# Nanobody substitutions against a carboxypeptidase regulatory-like domain

The starting design is a 124-residue nanobody that rests all three CDR loops against the strands of its target, a carboxypeptidase regulatory-like domain-containing protein from Escherichia coli.

Target, possibly one domain of the protein: MSVVVSGTLKTPDGAVVSGAHITLTALTVSPDALSGTSASAVTTASGYYGMTMEPGEYAVSVSVKGKNSVYGRIRIEGTESSVTLNMLLRRSLVEVSIP

Starting nanobody: QVQLVESGGGLVQAGDSLTLSCAASGRTSIIISMGWFRQHPGKEREFVASIILGDGSTYYADSVKGRFTISRDDVKNMVYLQMNSLKPEDTAVYYCAAARAHYLGGSPANYAYWGQGTQVTVSS

Every structure and effect on binding here is a prediction model's presumably reasonable guess, and none is measured. Numbering is sequential along each chain.

In CDR1, I30 lies against target T52 and hydrogen-bonds to it through the backbone, while I32 covers target G50 and M51. In CDR2, I52 meets target Y48, and D55 hydrogen-bonds to target T44 and S46.

CDR3 forms backbone-to-backbone hydrogen bonds, R100 with target T52 and H102 with target V42 and G50. R100 also makes a salt bridge with target E54, A101 touches target M51, and H102 and L104 contact target V42.

Each step modifies the baseline, the best design so far. Substitutions always refer to nanobody positions.

## Step 1: I32Y/D55T/R100I

I32Y/D55T/R100I scores far below the baseline. The model cannot place the variant reliably. It enlarges the residue over target G50, changes the hydrogen-bonding partner of T44 and S46, and removes the charge facing E54, so no single cause can be assigned.

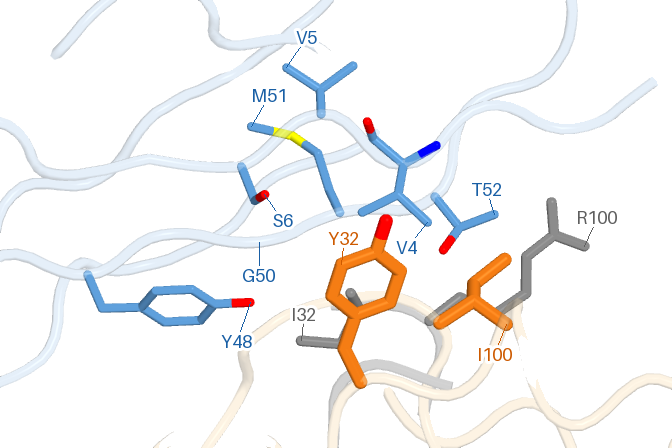
R100I and I32Y, overlaid on the baseline pose near target G50, M51 and T52, with old side chains gray, new ones orange and target residues blue. In every panel, a dashed line is a polar contact in that particular model; the text follows the consensus of the predictions, so the two can differ.

## Step 2: I52V

I52V scores far above the baseline and replaces it. Valine, one carbon smaller, keeps the contact with target Y48 and adds T44. Nanobody S57 also reaches T44, while H102's side-chain contact shifts from target V42 to T44. The shorter hydrophobic residue plausibly lets CDR2 settle closer.

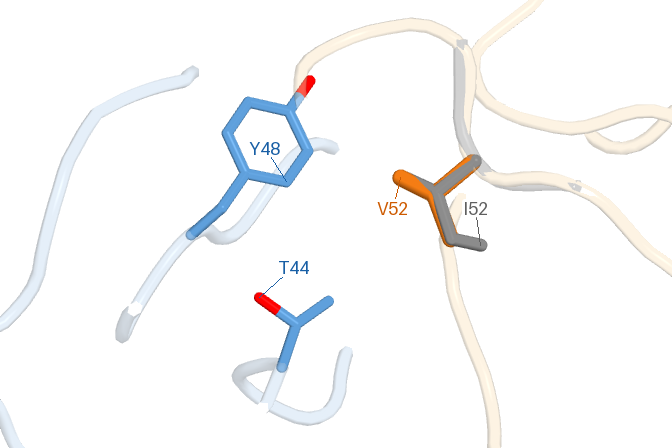
I52V beside target T44 and Y48.

## Step 3: Y103I

Y103I is predicted to be harmless but brings no gain, so it is not kept. The CDR3 tyrosine lies against target S40 and A41, whereas isoleucine only grazes S40 and V42. The ring's contacts appear dispensable.

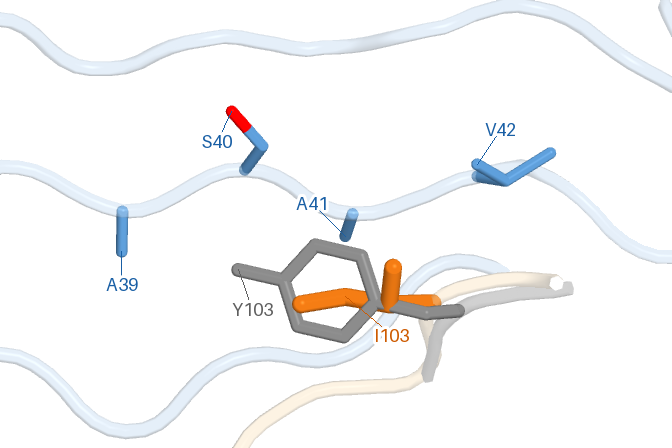
Y103I near target S40, A41 and V42.

## Step 4: S29W

With S29W in CDR1, the design scores far below the baseline. Serine skims target V4, and tryptophan only skims M1 and V4. The large ring finds little to rest on, though these contacts do not explain so large a drop.

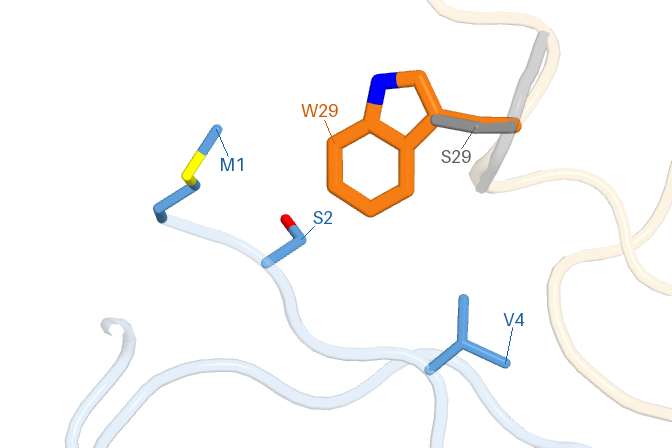
S29W near target M1, S2 and V4.

## Step 5: S29W/H102F/Y103I

S29W/H102F/Y103I is predicted to be very harmful. No dependable binding arrangement emerges. S29W already causes a large drop on this baseline, so the result says little about replacing the histidine beside target T44.

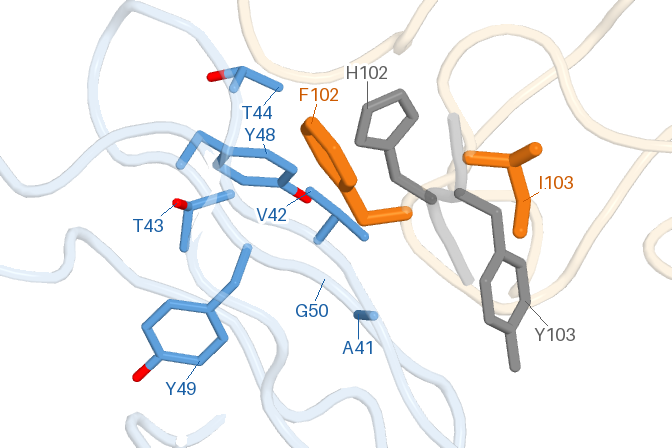
H102F and Y103I, overlaid on the baseline pose near target V42, T44 and G50.

## Step 6: S29A

S29A scores level with the baseline, which stays. Alanine brushes target V4 just as serine does, suggesting that the hydroxyl contributes little at this edge of the interface.

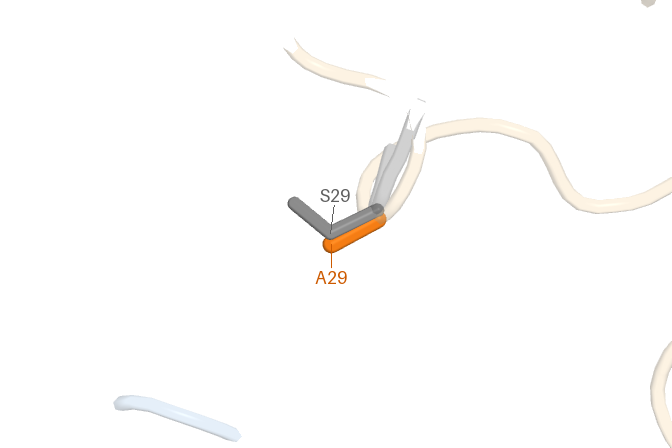
S29A, with no target residue near enough to be drawn.

## Step 7: D55G

The prediction for D55G is strongly harmful. Glycine gives up the hydrogen bonds to target T44 and S46 and the contact with Y48. The nanobody adopts a different pose, with G55 just reaching target K67. A carboxylate accepting bonds from two hydroxyl-bearing residues probably helps fix the original orientation.

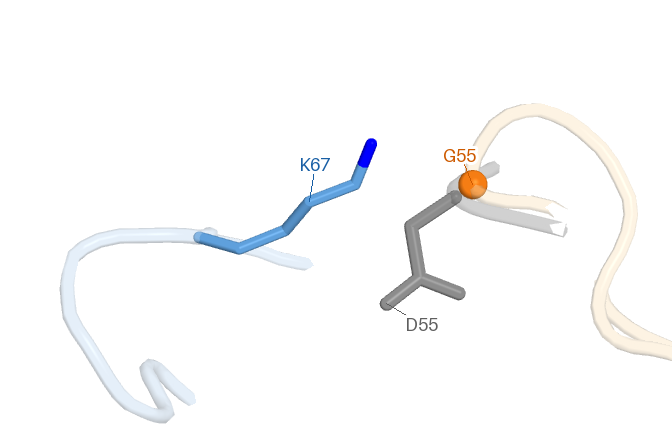
D55G near target K67, with the old nanobody overlaid on the new pose.

## Step 8: R27Q/R100Y/H102L

Together, R27Q/R100Y/H102L score far below the baseline. The variant's placement is uncertain. R27 has only glancing contact with target M1 and S2, whereas R100 and H102 pair with the target's backbone. Losing the salt bridge to E54 may matter, but it is not tested separately.

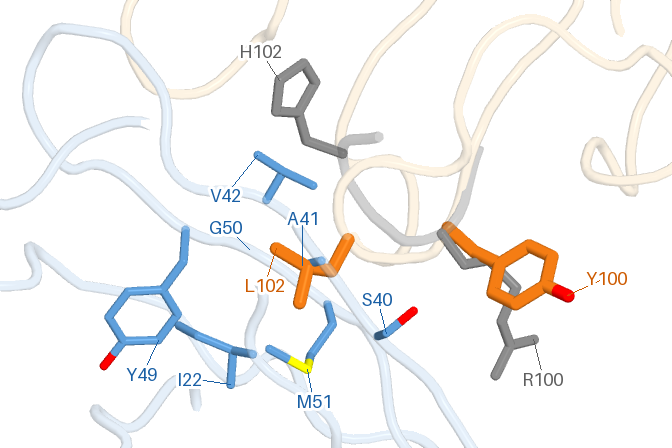
R100Y and H102L, overlaid on the baseline pose near target V42, G50 and M51.

## Step 9: I32R

I32R alone is predicted to be very harmful. The model finds no convincing way to dock it. Isoleucine covers target G50 and M51, a largely nonpolar patch where a long, charged side chain would probably be crowded and poorly hydrated.

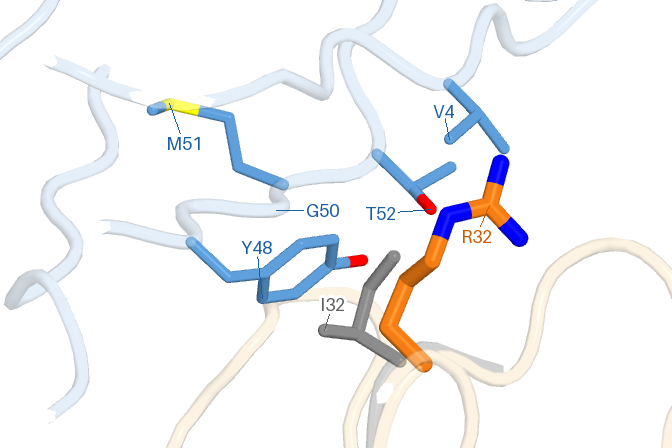
I32R, overlaid on the baseline pose near target Y48, G50 and M51.

## Step 10: S57G

S57G in CDR2 scores far below the baseline. Serine touches target T44, while glycine makes no lasting contact, and nanobody H102 regains its contact with target V42. The lost contact may be only part of the cause, since glycine could also loosen the loop.

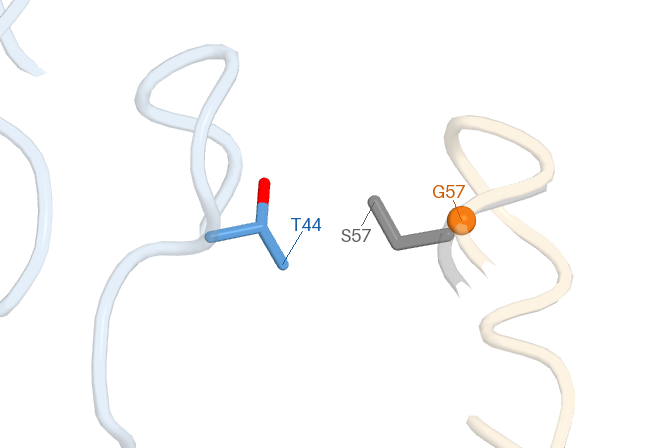
S57G beside target T44.

## Step 11: I30L

I30L is predicted to be harmless, and the baseline is unchanged. Leucine keeps both the backbone hydrogen bond and the packing at target T52, and also reaches S2. The extra contact brings no evident benefit.

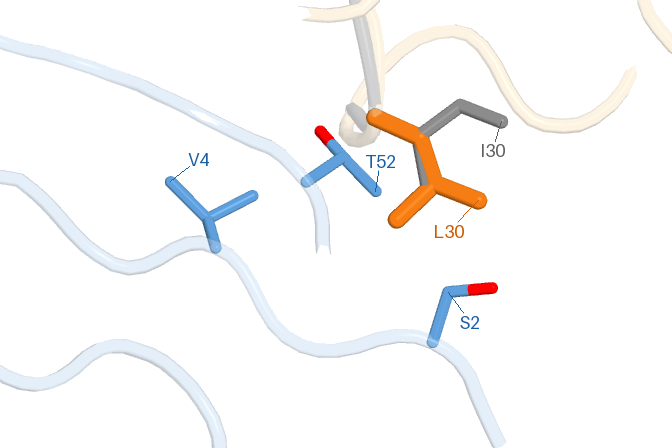
I30L near target S2, V4 and T52.

## Step 12: G54V/R100S/Y103N

The combination G54V/R100S/Y103N scores far below the baseline. Its binding geometry is unresolved. It adds bulk near target Y48, removes the charge opposite E54 and takes the ring away from S40 and A41, and these effects cannot be separated here.

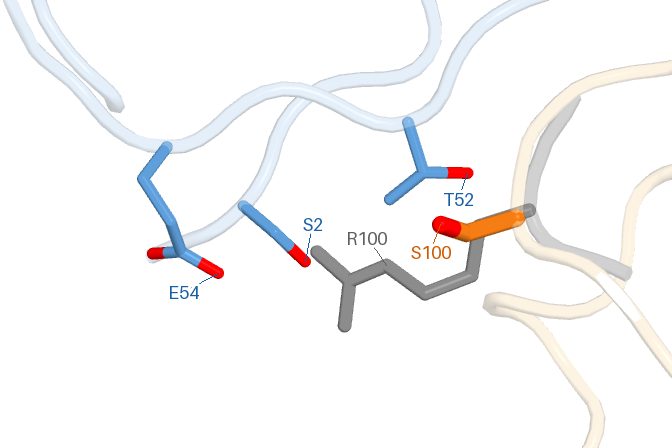
R100S near target S2, T52 and E54.

## Step 13: G54V

On its own, G54V is predicted to be very harmful, enough to account for the previous result. Again the nanobody cannot be placed with confidence. G54 makes only light contact with target Y48, so its value may lie in allowing CDR2 a backbone turn that valine resists.

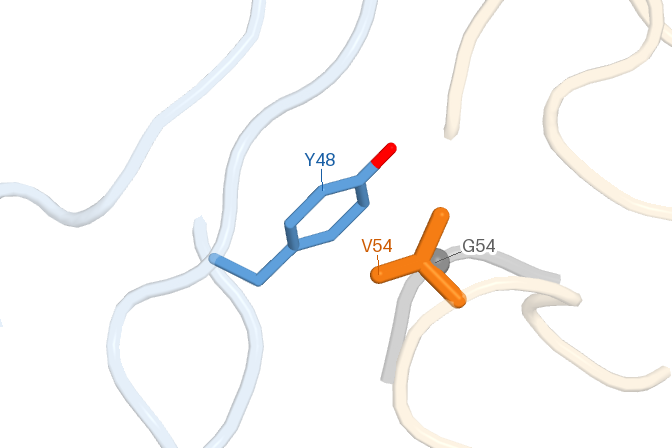
G54V beside target Y48.

## Step 14: I30V/Y59Q/R100P

I30V/Y59Q/R100P scores far below the baseline. No trustworthy complex results. I30 sits on target T52, and Y59 grazes T44. Proline at 100 lacks both the charge for target E54 and a backbone NH for strand pairing, making it a plausible but unproven cause.

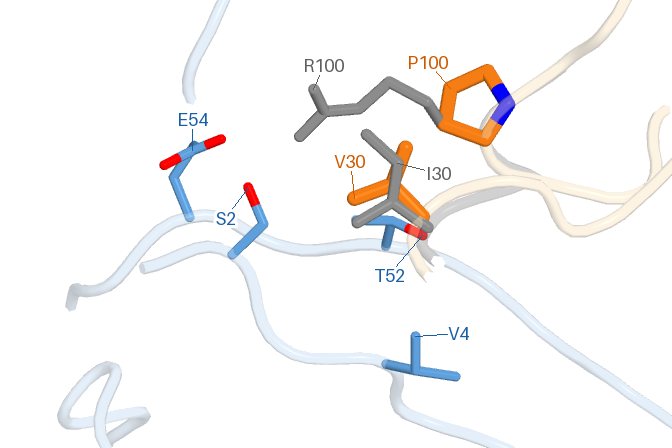
R100P and I30V near target S2, T52 and E54.

## Step 15: H102F/Y103I/L104P

H102F/Y103I/L104P is predicted to be helpful and becomes the baseline, with I52V retained. F102 keeps the backbone bonds to target V42 and G50 and the contact with T44. I103 rests on target S40 without A41, and P104 takes over leucine's contact with V42. Nanobody S57 loses its packing against T44, so that contact is not essential here.

The CDR3 contacts change little. Phenylalanine may suit the methyl group of T44, and proline may stiffen the loop, but the gain belongs to the set as a whole.

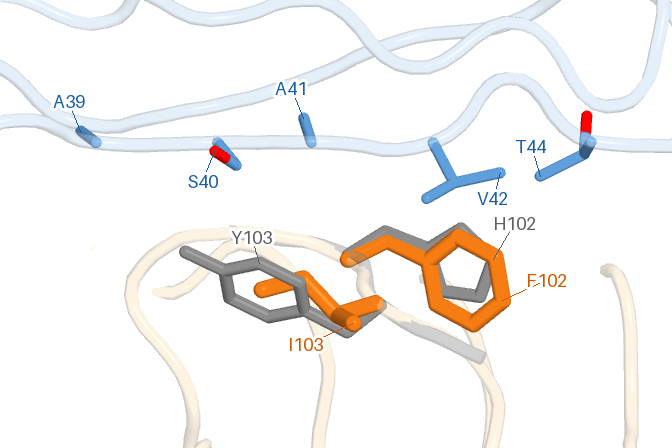
H102F and Y103I near target S40, V42 and T44.

## Step 16: S29W

On this baseline, S29W is predicted to be harmless, though it offers no gain and is not kept. Where serine skims target V4, tryptophan now lies against S2 and V4. The contrast with step 4 suggests that the altered CDR3 affects how well CDR1 accommodates a large ring.

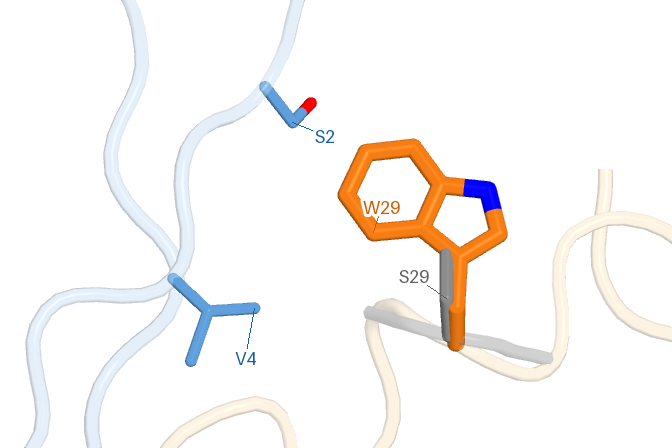
S29W beside target S2 and V4.

## Step 17: I30S

I30S scores about even with the baseline, which stands. Serine still touches target T52 and keeps the backbone hydrogen bond. As leucine is also tolerated, this position seems to work mainly through its backbone.

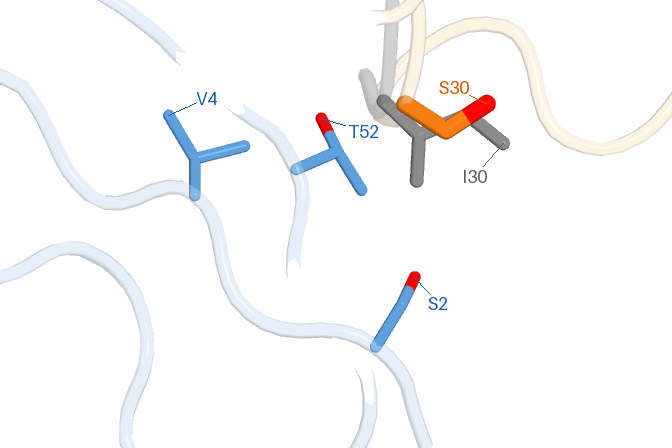
I30S near target S2, V4 and T52.

## Step 18: G54F

G54F scores far below the baseline. The ring turns a glancing contact with target Y48 into real packing, so the contacts alone do not explain the loss. Together with G54V, this suggests that CDR2 needs glycine's backbone freedom or small size.

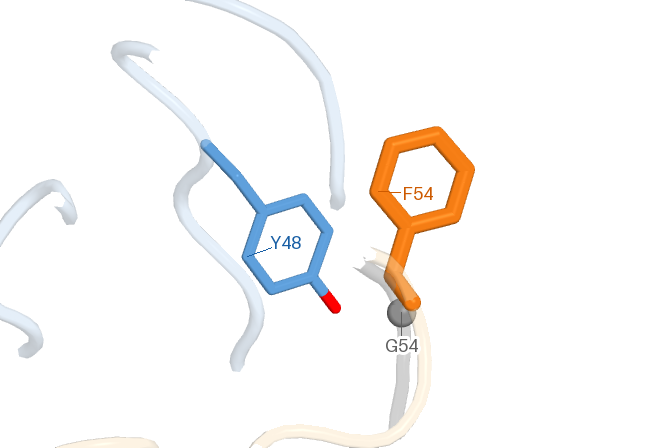
G54F beside target Y48.

## The resulting design

The best design is that of step 15, carrying I52V/H102F/Y103I/L104P. It scores far above the start, and its predicted interface is moderately confident.

Final nanobody: QVQLVESGGGLVQAGDSLTLSCAASGRTSIIISMGWFRQHPGKEREFVASIVLGDGSTYYADSVKGRFTISRDDVKNMVYLQMNSLKPEDTAVYYCAAARAFIPGGSPANYAYWGQGTQVTVSS

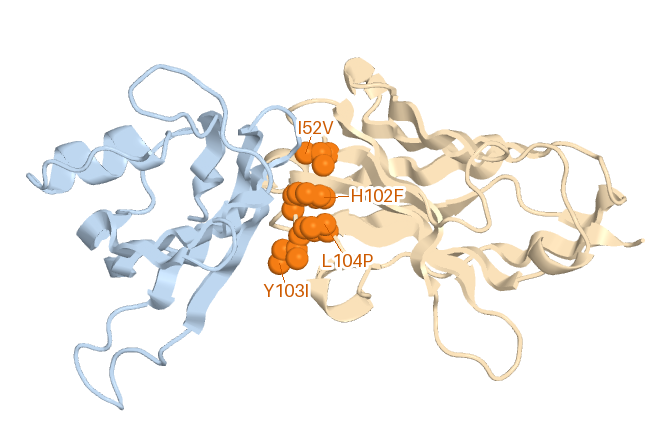
The final complex, with the target pale blue, the nanobody pale orange and side chains that differ from the start as orange spheres.

## What this target wants from a binder

The predictions favor a binder that pairs its backbone with the target's strands, through position 102 at target V42 and G50 and positions 30 and 100 at target T52. The preferred CDR3 has phenylalanine, isoleucine and proline at 102 to 104, supported as a group. R100 is sensible to keep opposite target E54, although it is never changed alone.

Around target T44, S46 and Y48, the model favors a compact hydrophobic valine at 52, glycine at 54, a hydrogen-bonding aspartate at 55 and serine at 57. Over target G50 and M51, it prefers nonpolar I32 to arginine. Position 30 accepts varied side chains, and 29 accepts small ones, with tryptophan tolerated in only one background.

The predictions argue against bulk at 54, glycine at 55 or 57, and a long, charged residue at 32. An added contact is no assurance of better predicted binding.